The starting design is a 123-residue nanobody (VHH) that the model cannot place with confidence on its target, a cyclophilin TM1367-like domain-containing protein from an unclassified Planctomycetota bacterium. All structures and binding effects here are model predictions, so experiments might show something different.

Target sequence: MTATLNDSNTAAELLKILPVDSTAQRWGDEVYFSIPLEAAAEDAQAEVPSGTIAYWPEGQGFCIFFGQTPYSPVNVLGQTDGDASEFSKVGAGDPIRIEKA

Starting nanobody: QVKLEESGGGSVQAGGSLRLSCAASGHTSGILGMGWFRQVPGKEREGVARIVVKSGYTWYADSVRDRFTISQDNAKNTVYLQMNSLKLEDTAIYYCTLLRRDPDDPTQFVNVWGQGTQVTVSS

Modelled complex:
Amino acid sequence: MTATLNDSNTAAELLKILPVDSTAQRWGDEVYFSIPLEAAAEDAQAEVPSGTIAYWPEGQGFCIFFGQTPYSPVNVLGQTDGDASEFSKVGAGDPIRIEKA
Amino acid sequence: QVKLEESGGGSVQAGGSLRLSCAASGHTSGILGMGWFRQVPGKEREGVARIVVKSGYTWYADSVRDRFTISQDNAKNTVYLQMNSLKLEDTAIYYCTLLRRDPDDPTQFVNVWGQGTQVTVSS
């Protein structure tokens, strides 16, 4: 699945570290995983719509929301281009990779 | 290894209250957050409440907001879930969860789950 990044500073920093391979975790209707990005909070949001991709500063994590509200405020990075409910098929412990399209 | 021990579950009438406890023991360094999921048989687990250990930021599912309160005692590596105004739909197995970094590979998250404790709300 592809996603469209916004123009935030966090999104720009993310592009510099791609590709990333990690191990997925689940929190309800959210998939998240560790990434090697250190970034401060940037206009962090406590509520996001389904399809939001975001960076979690406290955990240095990449998050994909498809029905879940964030645990703590997240830097919004963009939106998935497809149906984010497809991520309900991702289980904890599954390998996950993000890369430039 | 980190181990989670849940307590406080049981049966209660609708409108009643219960308080769940979850104590973490063993290798407890690097804890990022603790919280609670619940599962009704035949349905997916859903997040109930979570606390970010360092900041104290709390999160609640909309279905429990204003009725449930999560709190922590960091000296004991323990979190509590105070459940008030319980409803029939709160009946589920409640799992304590702990999110930490892997002490052998800090680029990875590790989730630890408790064995679960049954909460039953009856009319």

Numbering runs sequentially along each chain, without an antibody scheme. Target residues are labelled as such, and all others belong to the binder. The parent sequence is always the best design so far.

## Design 1: position 109

Would the p.Phe109Tyr variant, altered in the CDR3 loop, be a stronger or a weaker candidate for binding the target?

Result: Stronger, the model predicts. The binder now finds a defined position, with Tyr109 against target Gln25, Tyr32, Phe33 and Ser34 and hydrogen-bonded to the backbone of target Gly59. Tyrosine is phenylalanine plus a hydroxyl, which plausibly anchors the ring. The substitution is kept.

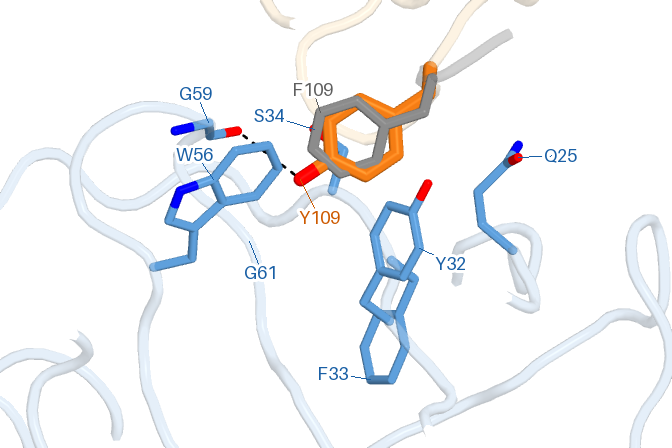
p.Phe109Tyr, with the old side chain gray, the new one orange, and target residues including Tyr32 and Gly59 blue. These views use one predicted model apiece and draw its polar contacts as dashes; the text counts only contacts that most of the models share.

## Design 2: position 111

What is the expected binding outcome of p.Asn111Gln in CDR3?

Result: Probably diminished binding. Asn111 hydrogen-bonds to target Gln25, whereas the variant cannot be placed reliably. Glutamine carries the same amide one carbon farther out, which may fit poorly in this version of the loop. The parent sequence stands.

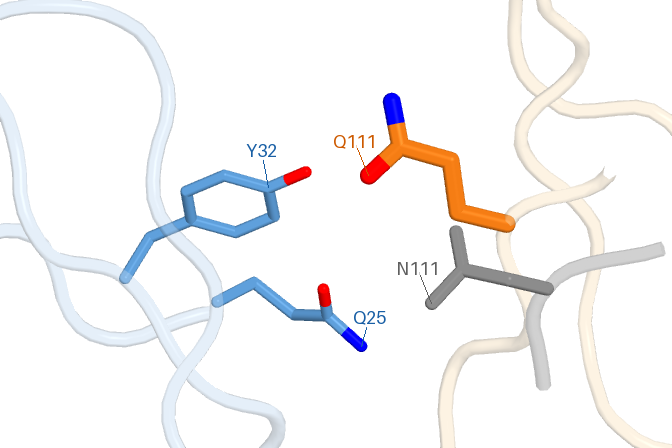
p.Asn111Gln beside target Gln25 and Tyr32.

## Design 3: position 108

If p.Gln108Thr were adopted in CDR3, would it be worth keeping for binding purposes?

Result: No, predicted binding declines. Gln108 hydrogen-bonds to target Thr23, and with threonine the binder's placement becomes uncertain. A short side chain that branches near the backbone may not reach this target strand. Gln108 stays.

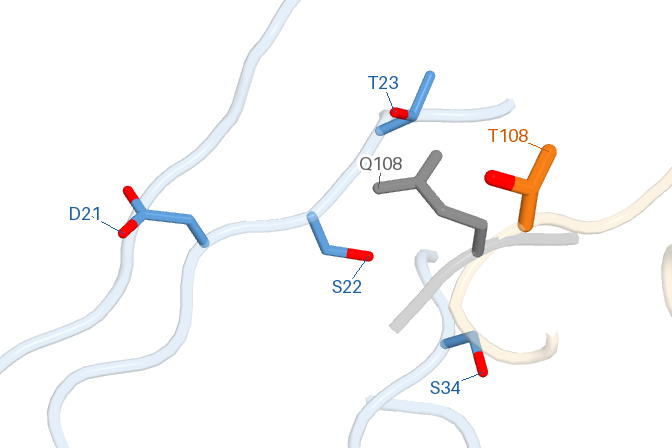
p.Gln108Thr near target Ser22 and Thr23.

## Design 4: positions 52 and 101

Do p.Val52Thr in CDR2 and p.Arg101Tyr in CDR3 weaken the interaction with the target?

Result: No, the modelled interaction tightens. Val52 rests on target Trp56, while the similarly shaped but polar Thr52 only grazes target Trp56, Glu58, Tyr71 and Ser72. Arg101 hydrogen-bonds to target Ser34, Gln60 and the Ile35 backbone, whereas Tyr101 bonds to the target Gly59 backbone.

Elsewhere, Trp59 gains hydrogen bonds to target Thr69, Pro106 leaves target Ser34 and Pro36, and the Thr107 backbone switches from target Ser22 to Ser34. The gain may reflect this wider resettling, and neither substitution can take sole credit. Both carry forward.

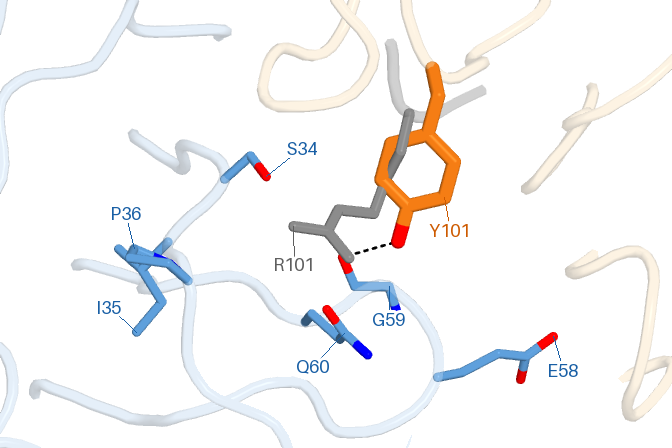
p.Arg101Tyr with target Ser34, Gly59 and Gln60.

## Design 5: positions 109 and 111

Would p.Tyr109Gln with p.Asn111Thr make a stronger or a weaker candidate?

Result: Far weaker, by prediction. In the parent sequence, Tyr109 nestles among target Gln25, Tyr32, Phe33, Ser34, Trp56 and Gly59 and bonds to the target backbone at Gly59 and Gly61, while Asn111 bonds to target Gln25. The variant has no dependable placement. Losing the ring is a likely cause, though the two effects cannot be separated. Neither is kept.

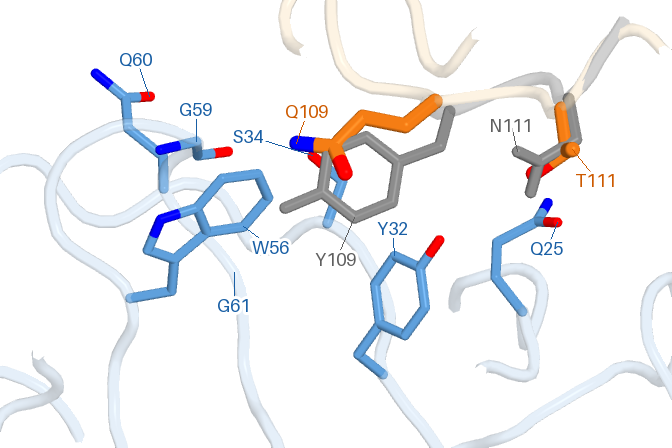
p.Tyr109Gln and p.Asn111Thr laid onto the parent's pose, near target Gln25, Tyr32 and Trp56.

## Design 6: position 99

What is the expected binding outcome of p.Leu99Thr in CDR3?

Result: Probably reduced binding. Leu99 lies against the rings of target Tyr32 and Trp56, and threonine trades that packing for a hydrogen bond to target Tyr32. The polar bond apparently does not repay the lost hydrophobic contact, so leucine remains.

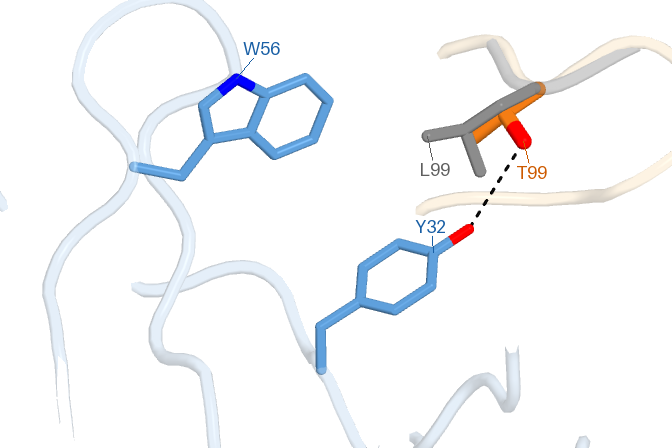
p.Leu99Thr facing target Tyr32 and Trp56.

## Design 7: positions 101 and 109

Would p.Tyr101His and p.Tyr109Lys be worth keeping together?

Result: No, computed binding falls sharply. Both tyrosines hydrogen-bond to the target Gly59 backbone, and without them the model finds no convincing arrangement. Lysine puts a flexible, charged chain where a ring meets aromatic neighbours, which is probably costly, although histidine may contribute. Both are dropped.

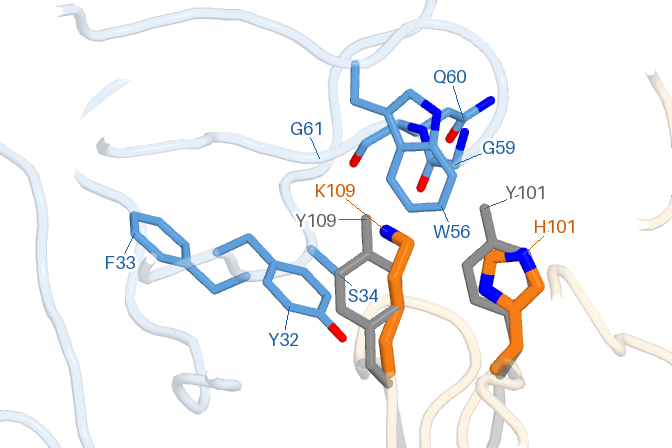
p.Tyr101His and p.Tyr109Lys laid onto the parent's pose, near target Tyr32, Trp56 and Gly59.

## Design 8: positions 97, 108 and 111

Do p.Thr97Asp, p.Gln108Leu and p.Asn111Gln, all in CDR3, weaken the interaction?

Result: No, it is predicted to tighten. Thr97 brushes target Trp27, while Asp97 makes no lasting contact. Leu108 replaces glutamine's hydrogen bonds to target Ser22 and Thr23 with packing, and Gln111 only skims target Gln25, to which asparagine bonds. Meanwhile Thr52 settles against target Glu58 and Tyr71, and Trp59 loses contact with target Gln68 and its bond to the target Thr69 backbone.

Because p.Asn111Gln alone is unfavourable in Design 2, its companions may outweigh it, or its surroundings may now suit it better. All three enter the parent sequence.

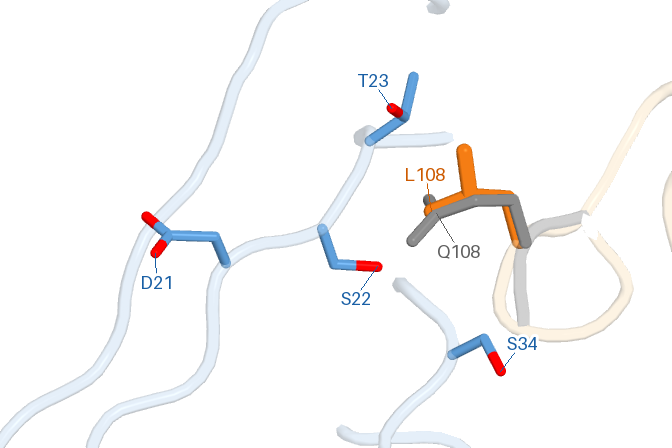
p.Gln108Leu alongside target Ser22 and Thr23.

## Design 9: positions 51, 52 and 57

Would a CDR2 bearing p.Ile51Leu, p.Thr52Asn and p.Tyr57Phe give a stronger or a weaker candidate?

Result: Much weaker, the model suggests. In the parent sequence, the Ile51 backbone bonds to target Tyr71, Thr52 bonds to target Glu58, and Tyr57 covers target Tyr71, Ser72 and Pro73. The variant cannot be positioned with confidence. Individually modest changes in branching and polarity may together spoil a close fit. None is retained.

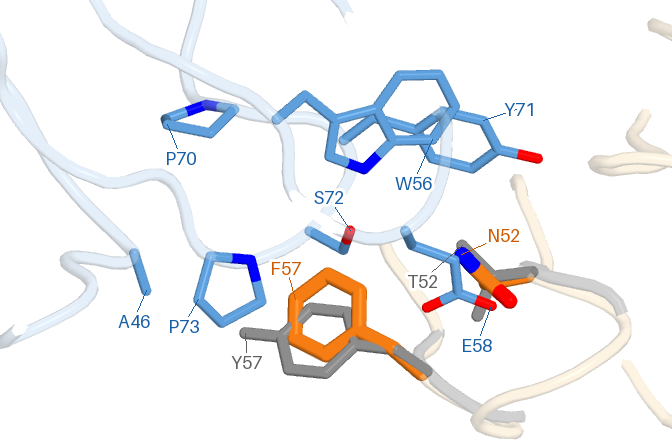
p.Thr52Asn and p.Tyr57Phe laid onto the parent's pose, near target Glu58, Tyr71 and Pro73.

## Design 10: position 59

What is the expected binding outcome of p.Trp59Tyr in CDR2?

Result: Probably diminished binding. Trp59 leans on target Trp27 and hydrogen-bonds to target Thr69. Tyrosine meets target Trp27 and Tyr71 and bonds to target Gln68 instead. Arg50 gains a bond to target Tyr32, while Thr52 loses its packing on target Glu58. These exchanges do not clearly explain the decline. Trp59 stays.

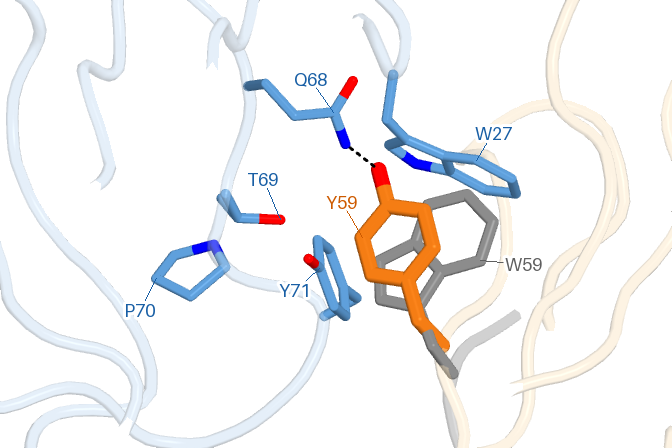
p.Trp59Tyr among target Trp27, Gln68, Thr69 and Tyr71.

## Design 11: position 109

If p.Tyr109Leu were adopted, would it be worth keeping?

Result: No, predicted binding drops steeply. Leucine retains contact with target Tyr32 and Trp56, and its backbone still bonds to target Gln25, but tyrosine's wider packing and bonds to target Gly59 and Gly61 vanish. The binder shifts: Arg50 and Leu99 gain contacts with target Tyr71, while Phe37, Arg50 and Trp59 come away from target Trp27. Hydrophobicity alone seems insufficient here, and Tyr109 remains.

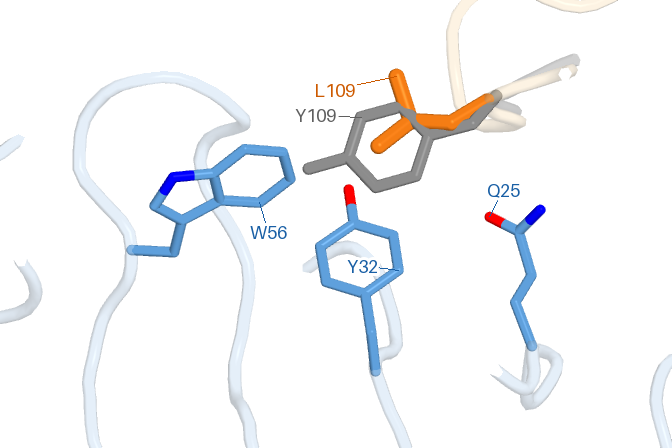
p.Tyr109Leu with the old binder laid onto the new pose, beside target Gln25, Tyr32 and Trp56.

## Design 12: position 101

Does p.Tyr101Trp weaken the interaction between binder and target?

Result: No, the modelled interaction is essentially unaffected. Tryptophan gives up the bond to the target Gly59 backbone but lies against target Ser34 and Gly59. Leu32 loses contact with target Gly59, and the Tyr109 backbone loses its bond to target Gln25. The larger ring's packing may offset these losses. With no clear gain, tyrosine stays.

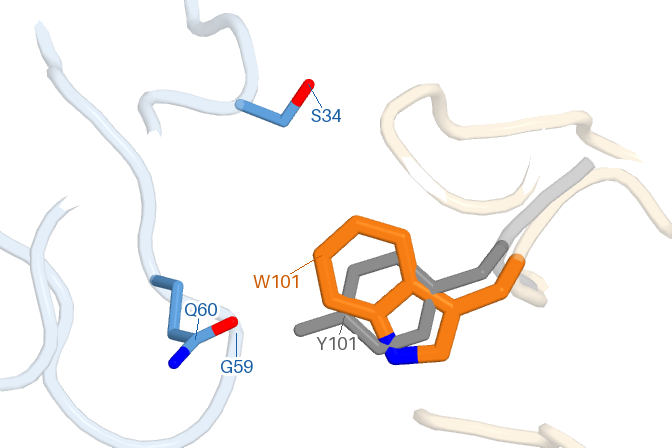
p.Tyr101Trp near target Ser34, Gly59 and Gln60.

## Design 13: position 101

Would the p.Tyr101Asn variant be a stronger or a weaker candidate?

Result: Weaker, according to the model. Asparagine loses the bond to target Gly59 and finds no stable partner, while Leu108 slips off target Ser22. An amide can form hydrogen bonds, but this one appears too short to span a gap that tyrosine and tryptophan both cross. It is set aside.

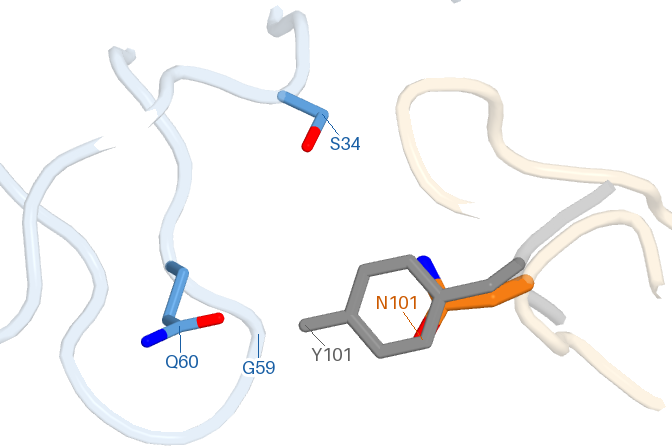
p.Tyr101Asn with target Ser34, Gly59 and Gln60.

## Design 14: position 55

What is the expected binding outcome of p.Ser55Pro in CDR2?

Result: Probably greatly diminished binding. Ser55 hydrogen-bonds to target Glu58 through both side chain and backbone. Proline has neither a hydroxyl nor a backbone NH to donate, and hardly meets that glutamate. Thr52 and the Lys54 backbone also lose their bonds to it, and new packing from Tyr57 apparently cannot replace the network. Serine is retained.

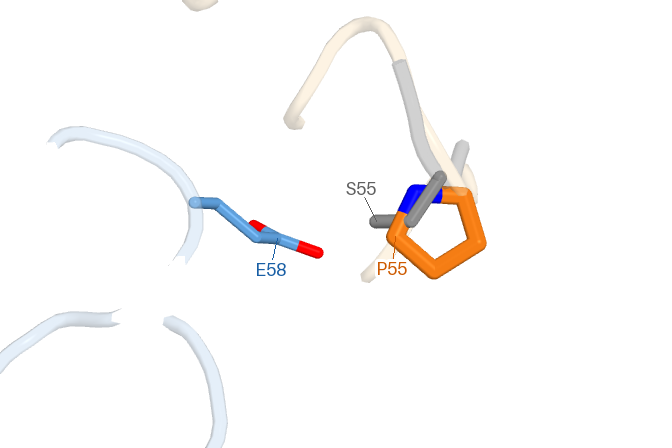
p.Ser55Pro beside target Glu58.

## Design 15: position 33

If p.Gly33Ala were adopted in CDR1, would it be worth keeping?

Result: Yes, predicted binding improves greatly. Glycine scarcely reaches target Tyr71, whereas alanine sits against it. Leu99 also gains contact with target Gln25, although Thr52 loses packing on target Glu58. The added methyl plausibly fills a small gap and may steady the backbone. Ala33 joins the parent sequence.

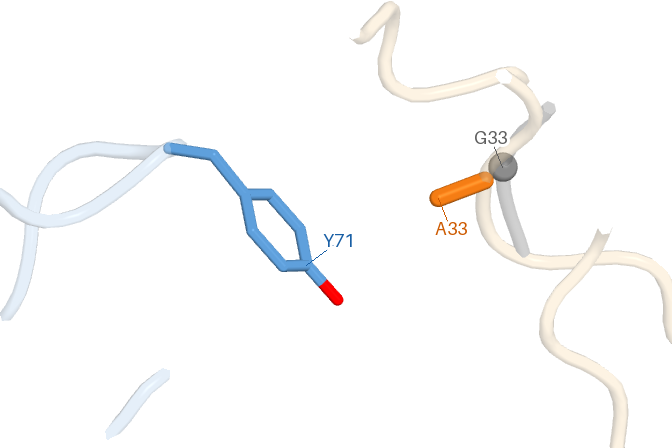
p.Gly33Ala next to target Tyr71.

## Design 16: positions 33 and 107

Do p.Ala33Met in CDR1 and p.Thr107Asn in CDR3 weaken the interaction?

Result: Yes, severely in the model. Met33 reaches target Trp56 as well as Tyr71, but Arg50 and Thr52 lose their packing on that tyrosine. Asn107 preserves threonine's backbone bond to target Ser34. Crowding by methionine is a reasonable guess, though it is not tested alone. Neither substitution is kept.

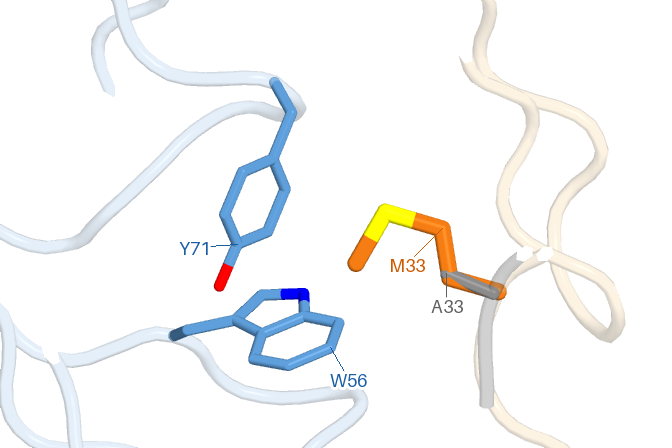
p.Ala33Met with target Trp56 and Tyr71.

## Design 17: positions 57 and 109

Would p.Tyr57Trp with p.Tyr109Trp make a stronger or a weaker candidate?

Result: Weaker, by prediction. Trp57 stays on target Ser72 and Pro73 but leaves target Tyr71. Trp109 keeps most of tyrosine's packing and the bond to target Gly59, yet loses contact with target Gln25 and the bond to target Gly61. Either larger ring may fit less precisely, so both tyrosines remain.

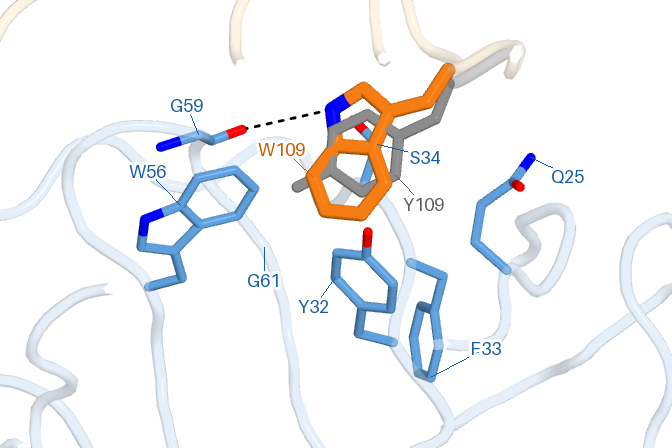
p.Tyr109Trp among target Gln25, Tyr32, Trp56, Gly59 and Gly61.

## Design 18: positions 32, 33 and 54

What is the expected binding outcome of p.Leu32Asn and p.Ala33Phe in CDR1, with p.Lys54Tyr in CDR2?

Result: Probably much poorer binding. In the parent sequence, Leu32 touches target Gly59, Ala33 meets target Tyr71, and Lys54 holds target Glu58 through packing and a backbone bond. The variant has no reliable placement. Phenylalanine may overfill the space that suits alanine, but the other substitutions could also matter. All are discarded.

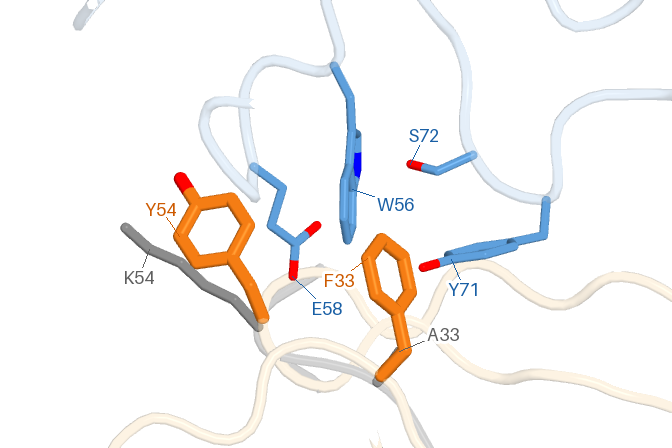
p.Ala33Phe and p.Lys54Tyr laid onto the parent's pose, near target Trp56, Glu58 and Tyr71.

## Design 19: position 101

Would p.Tyr101Gly be worth keeping for binding purposes?

Result: No, computed binding declines. Glycine loses the bond to target Gly59 and makes no persistent contact. Ala33 also parts from target Tyr71 and Leu99 from target Gln25, while Thr52 loses its bond to target Glu58. A large side chain here may help seat the neighbouring loops. Tyr101 stays.

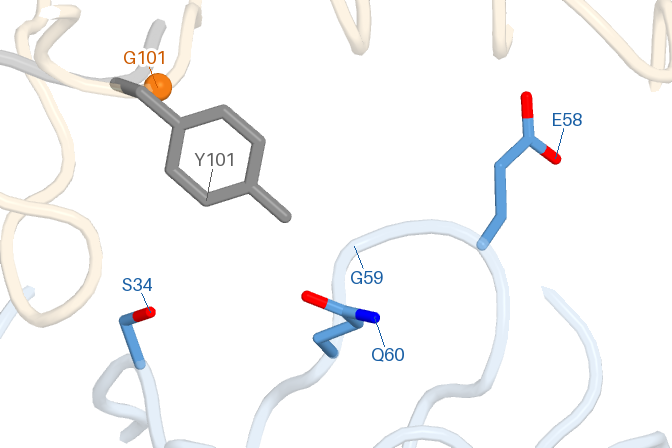
p.Tyr101Gly near target Ser34, Glu58 and Gly59.

## What the predictions favour

The best design overall is Design 15, predicted to bind far better than the start. It carries p.Gly33Ala, p.Val52Thr, p.Thr97Asp, p.Arg101Tyr, p.Gln108Leu, p.Phe109Tyr and p.Asn111Gln, and its interface is modelled with confidence.

Final sequence: QVKLEESGGGSVQAGGSLRLSCAASGHTSGILAMGWFRQVPGKEREGVARITVKSGYTWYADSVRDRFTISQDNAKNTVYLQMNSLKLEDTAIYYCDLLRYDPDDPTLYVQVWGQGTQVTVSS

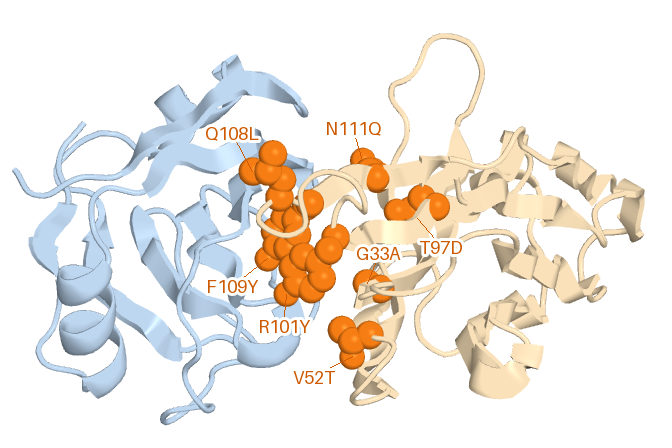
The final complex, with the target pale blue, the binder pale orange, and side chains that differ from the start as orange spheres.

In CDR3, the predictions favour tyrosine at 109, combining a ring against target Tyr32 and Trp56 with hydrogen bonds to the target backbone at Gly59 and Gly61. They prefer hydrophobic leucine at 99 and a large aromatic residue, tyrosine or tryptophan, at 101. Asp97, Leu108 and Gln111 are supported only as a group.

In CDR1, alanine at 33 suits target Tyr71. In CDR2, Thr52, Ser55 and the Lys54 backbone supply hydrogen bonds to target Glu58, while Tyr57 covers the target loop from Tyr71 to Pro73. Trp59 joins Arg50 and framework Phe37 against target Trp27.

The predictions argue against removing the ring at 109, shortening 101, or placing threonine at 99 or proline at 55. Bulky residues at 33 also look best avoided, although they appear only alongside other substitutions.